# Mutating a nanobody against an Ancylostoma protein

The target is an endonuclease/exonuclease/phosphatase domain-containing protein from Ancylostoma, possibly just one domain of it.

Target sequence: MMTICTFNARTLASEASIEDLMVQARKIRYDVIGLTETRRHRPLNATFDTGEELFLGTCDSRGVGGVGVLVNTNLAMNIDSFEQLTTRIGRLRLRRCGSMLFLTVFVA

Starting nanobody (VHH): QVQLQESGGGLVQTGGSLRLSCKASGRISSLTFMAWSRQAPGKQREFVASIRIRGSKPYYSGSVKGRFTVSRDNAKETVYLQMNDLKPEDSAVYYCAASNGRIVFNNDDDYKYWGRGTQVTVSS

Here is the predicted structure of the unmutated complex.
Amino acid sequence: MMTICTFNARTLASEASIEDLMVQARKIRYDVIGLTETRRHRPLNATFDTGEELFLGTCDSRGVGGVGVLVNTNLAMNIDSFEQLTTRIGRLRLRRCGSMLFLTVFVA
Amino acid sequence: QVQLQESGGGLVQTGGSLRLSCKASGRISSLTFMAWSRQAPGKQREFVASIRIRGSKPYYSGSVKGRFTVSRDNAKETVYLQMNDLKPEDSAVYYCAASNGRIVFNNDDDYKYWGRGTQVTVSS
């Protein structure tokens, strides 16, 4: 069973805000957290020393929107791709164990 | 501190392979990640691949995924980059990098320790 949460980040533009996200995420049980209103002007891919992976897309020119995903360590090996489709919609593809099939998770 | 020494660069034909090595020395017990970045003339340095030391987990940029493999030998404190199916756009100085931080921002290429680099040239 996969646990998917959503979270309005209000901003993930700084390293401090990303560290705060991880503190809160580690208090809950999750496999994937969808992130909204991340408000970054440049995309970000980050890996934590504990194995979590963070993918952040971009906001629009006014600093509005932005989506991302946080994937817990257990599923990090299953990540195929993350793609920002719009400033409000992201797509995470996960490879199923031992299969050519993919699980697709949309963030909105 | 930490010192990184790359080796294995050279000239290779399109479609060929090279294996780069990076040996770490000094205060290496605190390292959390090792990585490869590259810089072509007139371009910004870009992330190529990294390996999380705990668990030896590899990570790749999209441009090299499926062609390059990063691996680690704990006994020799060495990280390798196996580069297959090389293309002229892979020509660059390849740098070994390392971090002792809890977070690595792969597409920012912001590592604490850097080697001097090794030249890879792919001829057409």

The starting design lays CDR3 along a target strand and the loop after it. Nanobody residues R102, V104 and N106 form backbone hydrogen bonds with the target's D49, T47 and N45, while I103 and F105 reach helical residues E19 and E15. From CDR1, F33 rests on target T47, F48 and D49. In CDR2, R52 hydrogen-bonds to the backbone of D49, and K57 forms a salt bridge with target E53.

All structures and binding outcomes here are computer predictions, not measurements. Numbering runs sequentially along each chain, without an antibody scheme, and mutations are always in the nanobody.

## K57→R

Does it matter which basic residue sits here in CDR2? The mutant scores above the starting design. Arginine keeps lysine's salt bridge with target E53 and also packs against E53, M77 and I79, probably helped by its longer reach and broad, flat tip. This becomes the current lead.

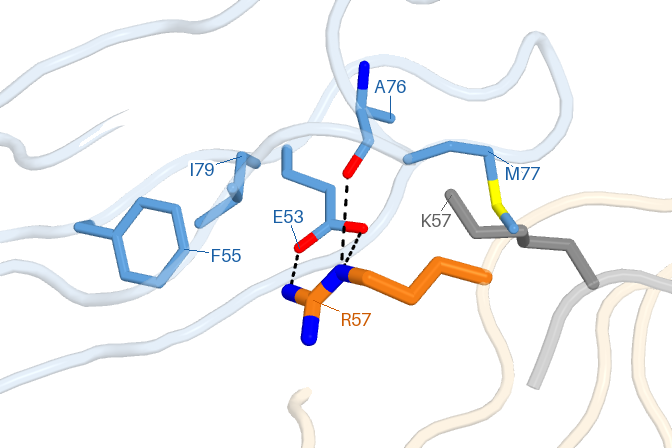
K57→R beside target E53, M77 and I79, with the old side chain gray, the new one orange and target residues blue. Throughout, dashed lines are the polar contacts of just the one model drawn; a bond that most other predictions lack is treated as absent in the text.

## T32→S + F105→Y

What comes of removing a methyl in CDR1 and adding a hydroxyl in CDR3? Predicted affinity is higher. S32 only grazes target D49, where threonine packed, and Y105 keeps phenylalanine's packing on target L44 and A46 but not E15. These contacts don't explain the gain, and neither mutation can be credited alone. Both carry forward.

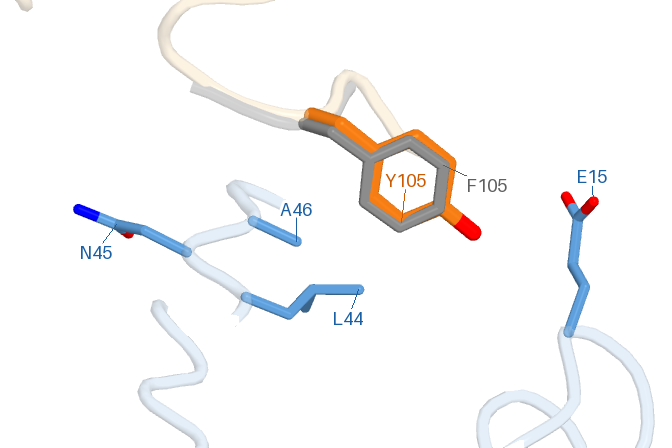
F105→Y with target E15, L44 and A46.

## R52→H + N106→Y

How do rings fare at these two positions? The mutant scores far below the current lead. R52 had gripped target D49 and G51, and N106 had hydrogen-bonded to N45 and T47. The mutant has no reliable pose, so we can't tell which contacts survive.

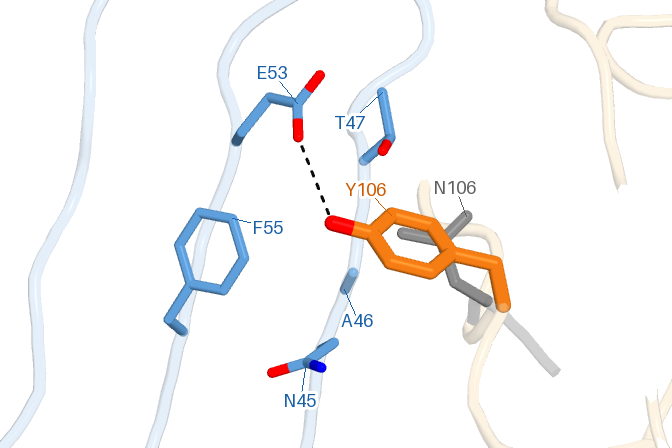
N106→Y near target N45, A46 and T47.

## G55→N + N106→Y

And if the tyrosine comes with an asparagine in CDR2? This pair underperforms heavily in silico. G55 had no consistent target contact, and again the binding arrangement is too uncertain to interpret. Suspicion falls on the shared N106→Y.

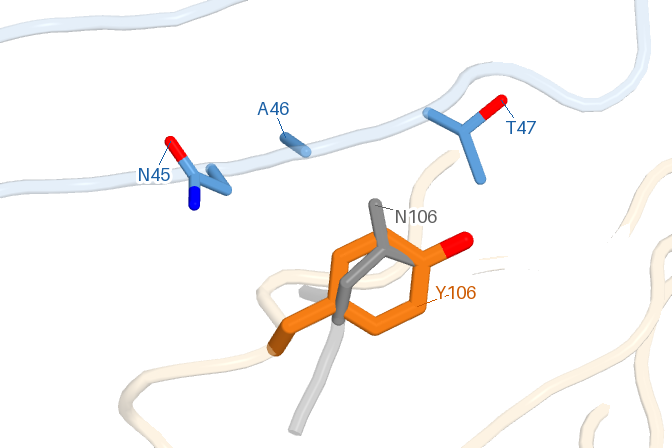
N106→Y alongside target N45, A46 and T47.

## N106→Y

What does the tyrosine do alone? Predicted affinity is much lower. Y106 keeps the backbone bond to target N45 and a hydrogen bond to T47, loses asparagine's other bond to N45, and adds contacts with A46, T47 and E53. Despite touching more, the ring may be too bulky for the strand's edge. This mutation could account for both preceding losses.

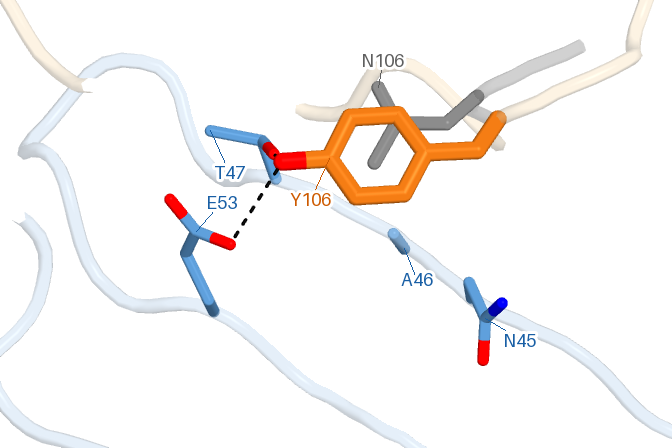
N106→Y with target N45, T47 and E53.

## R52→H + G55→N

How do the two CDR2 mutations behave together? They score well below the current lead, with no dependable pose. N106→Y is therefore not the only liability, though losing R52's hold on target D49 can't be separated from losing glycine's flexibility.

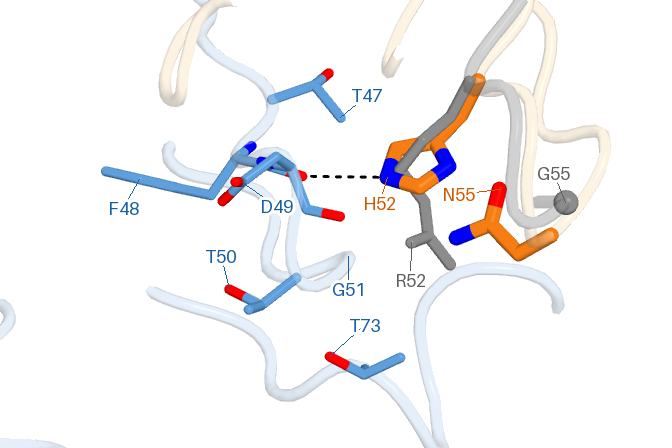
R52→H + G55→N near target D49, T50 and G51.

## R52→H + Y59→K

What if the histidine is paired with a lysine? Predicted affinity is again far lower. H52 bonds to the backbone of target F48 and D49. K59 bonds to target T47 and forms a salt bridge with E53, whereas tyrosine only brushed N45. Meanwhile, nanobody N106 loses its backbone bond to N45, and R57 leaves target M77. The new polar contacts apparently don't compensate.

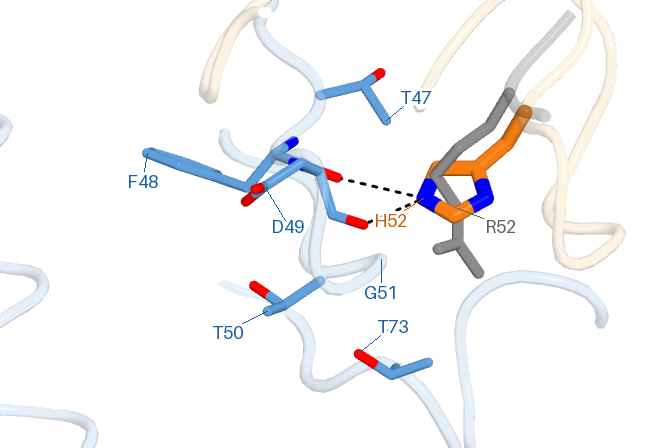
R52→H beside target F48, D49 and G51.

## L31→I + R52→H

What about histidine with a conservative CDR1 swap? The mutant underperforms by a wide margin in silico. Neither residue at 31 steadily touches the target. H52 bonds to the backbone of target F48 and D49 but lacks arginine's packing on G51.

R52→H is never tested alone, but it is the common thread in these recent losses. Shorter and mostly neutral, histidine may be a poor substitute for arginine beside an acidic loop.

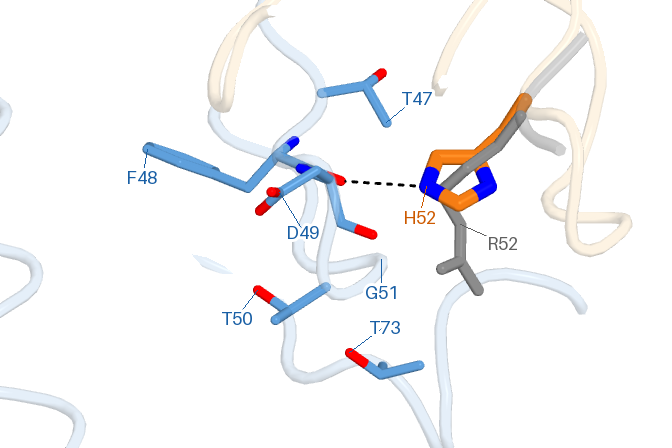
R52→H with target F48, D49 and G51.

## S56→G + G101→R

What happens when CDR2 gains a glycine and CDR3 trades one for arginine? Predicted affinity is much higher. G101 only skimmed target D49, but R101 forms a salt bridge with the helix residue E15. Position 56 grazes target M77 before and after. Nanobody I103 and V104 gain packing on E15 and T47, while N106 loses its backbone bond to N45.

The new charge pair is a plausible cause, although S56→G may contribute. Both mutations join the current lead, in which R102 also pairs with target E19 and Y105 hydrogen-bonds to E15.

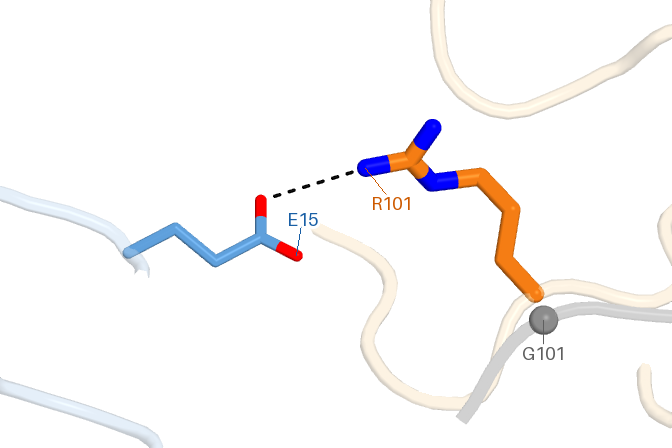
G101→R and target E15.

## F33→Y

How does a hydroxyl on this CDR1 ring play out? The mutant scores far below the current lead. Y33 bonds to the backbone of target T47, F48 and D49 but loses phenylalanine's packing on F48, and nanobody I103 leaves E15. Burying a polar group here may cost more than its hydrogen bonds return.

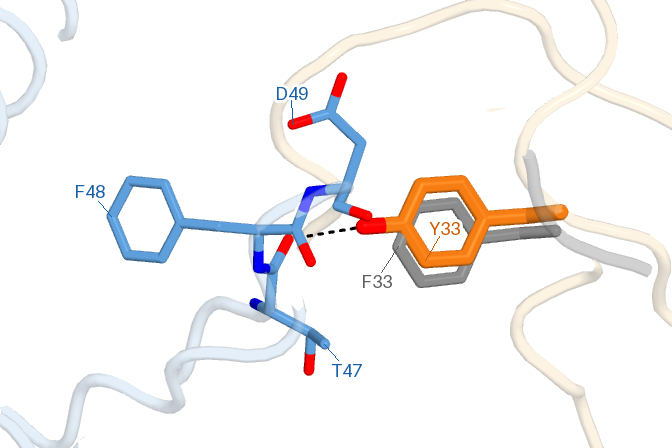
F33→Y against target T47, F48 and D49.

## R102→I + V104→L

What do these aliphatic swaps do to CDR3? Predicted affinity is sharply lower. Both backbone bonds survive, but I102 cannot make arginine's salt bridge with target E19, and L104 loses valine's packing on T47. Nanobody I103 and Y105 also let go of E15. Either the lost charge or a poorer fit could be responsible.

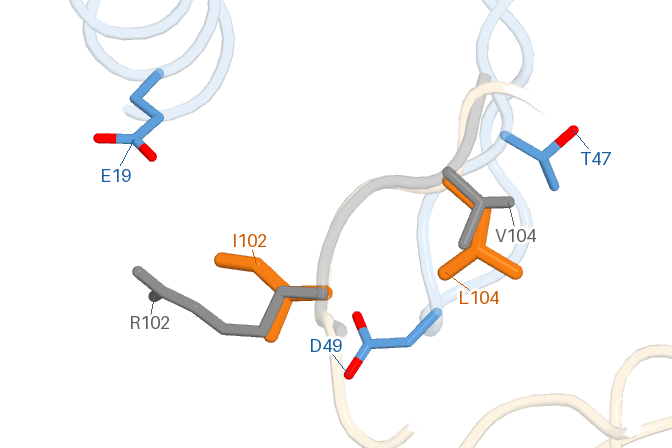
R102→I + V104→L with target E19, T47 and D49.

## S32→D

What is the effect of an acid in CDR1? The mutant underperforms markedly in silico. Serine hardly met target D49, whereas aspartate presses against it, and the neighboring negative charges probably repel. Nanobody Y105 also loses its bond to E15.

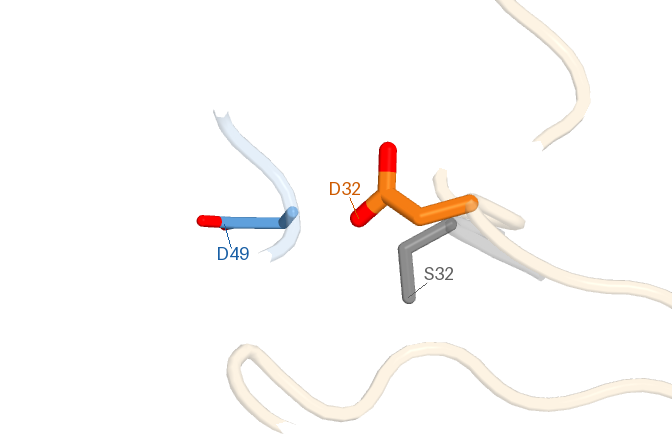
S32→D next to target D49.

## R57→I + R102→S

How does the design respond to replacing these arginines? It scores far below the current lead. I57 keeps target M77 but loses the E53 salt bridge and packing on A76 and I79. S102 retains only its backbone bond to target D49, giving up packing there and the E19 salt bridge. Both sites lose charge and reach, so either could be at fault.

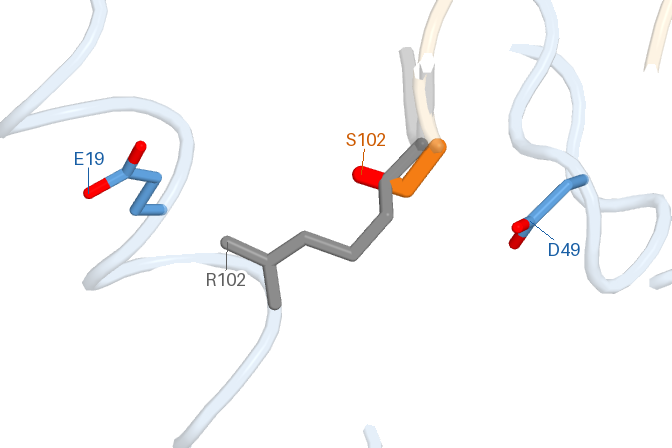
R102→S near target E19 and D49.

## R102→Y + V104→F

What do two aromatics in CDR3 bring? Predicted affinity is much lower, and the pose shifts. Y102 now lies on target A46 and F48, and F104 on E15, I18 and L44. The backbone bonds to D49 and T47 are gone, along with the E19 salt bridge, suggesting that the rings pull CDR3 out of register with the strand.

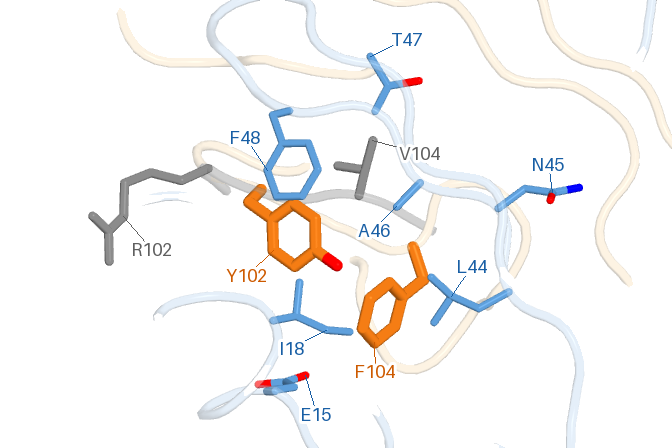
R102→Y + V104→F among target E15, I18, L44, A46 and F48.

## R52→Y + R57→K

What follows from tyrosine at 52 and a return to lysine at 57? The pair scores far below the current lead and yields no trustworthy pose. The arginines had held target D49 and G51, and E53 and the patch around M77, respectively. Lysine was already the less favored choice at 57, so tyrosine's share is unknown.

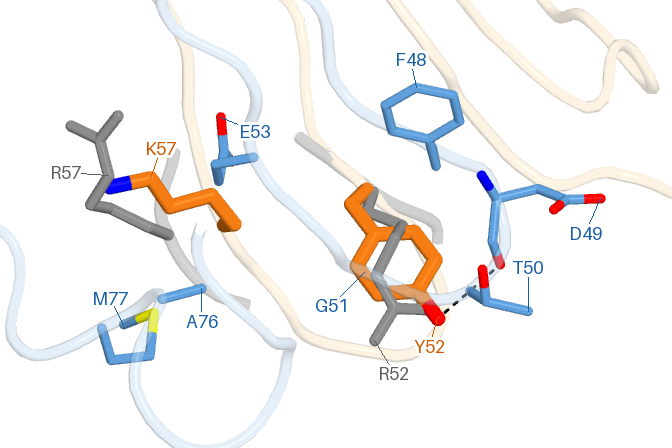
R52→Y + R57→K near target D49, G51, E53 and M77.

## G56→H + R102→Y

How does tyrosine at 102 do alongside histidine at 56? The mutant underperforms substantially in silico. H56 lacks even glycine's light touch on target M77. Y102 keeps the D49 backbone bond and replaces the E19 salt bridge with hydrogen bonds to E15 and E19, while nanobody I103 and Y105 lose E15. A neutral ring may suit this acidic patch poorly, but H56 could contribute too.

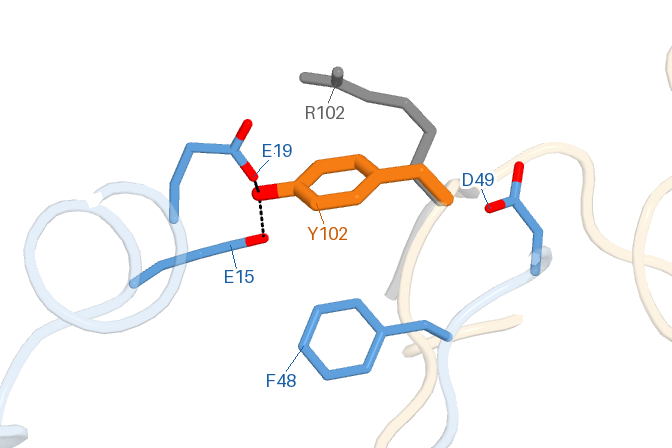
R102→Y with target E15, E19, F48 and D49.

## F33→Q

What does a flexible, polar side chain do at 33? Predicted affinity is far lower, and no convincing pose emerges. Glutamine removes the ring that covered target T47, F48 and D49. Together with F33→Y, this suggests a preference for a nonpolar surface here.

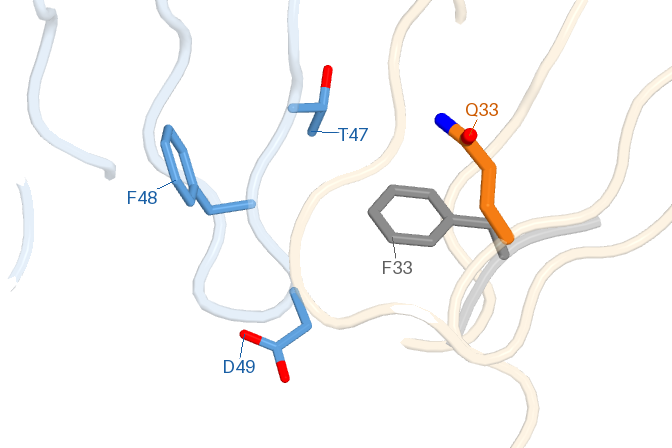
F33→Q near target T47, F48 and D49.

## R102→K

How does lysine compare with arginine at 102? It scores about level with the current lead, which stays unchanged. K102 keeps the packing and backbone bond at target D49 but loses the E19 salt bridge. That particular bridge therefore looks dispensable, and a long, positive side chain near these acids may be enough.

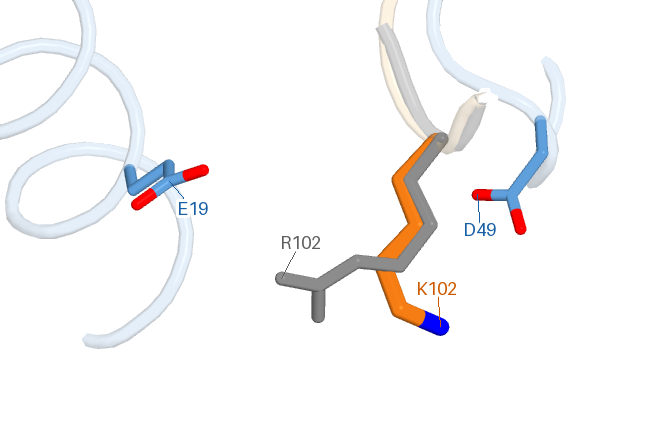
R102→K with target E19 and D49.

## G56→V

What does a branched side chain do at 56? Predicted affinity is lower, though less drastically than in the other losses. Valine packs on target M77, which glycine only skimmed, but nanobody Y105 loses its bond to E15. The loop may benefit more from glycine's flexibility than from extra packing.

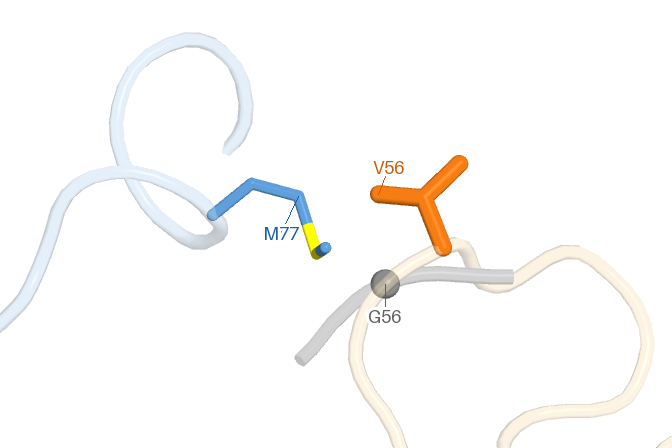
G56→V beside target M77.

## What this target wants

The best design combines T32→S + S56→G + K57→R + G101→R + F105→Y. It scores far above the start, with a confidently predicted interface.

Final sequence: QVQLQESGGGLVQTGGSLRLSCKASGRISSLSFMAWSRQAPGKQREFVASIRIRGGRPYYSGSVKGRFTVSRDNAKETVYLQMNDLKPEDSAVYYCAASNRRIVYNNDDDYKYWGRGTQVTVSS

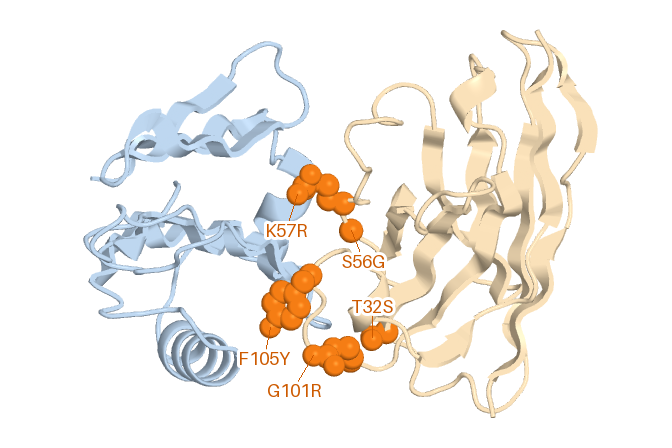
The final complex, with the target pale blue, the nanobody pale orange and side chains that differ from the start as orange spheres.

The predictions favor a CDR3 that pairs backbone to backbone with target T47 and D49, through nanobody positions 104 and 102. Around that pairing, nonpolar F33 covers target T47 to D49, I103 and V104 add packing, and Y105 rests on target L44 and A46.

They also favor long, positive side chains facing this acidic surface: R52 at target D49, R57 at E53 and the M77 patch, R101 at E15, and arginine or lysine at 102. The case for R57 is direct, while support for R52, R101 and the charge at 102 comes from paired mutations.

The changes to avoid, by these predictions, are an acid at 32, polar groups at 33, valine in place of G56 and tyrosine in place of N106. Rings at 52, 102 and 104 also look risky, though they appear only in combinations. Extra contacts count for little unless charge and shape suit the site.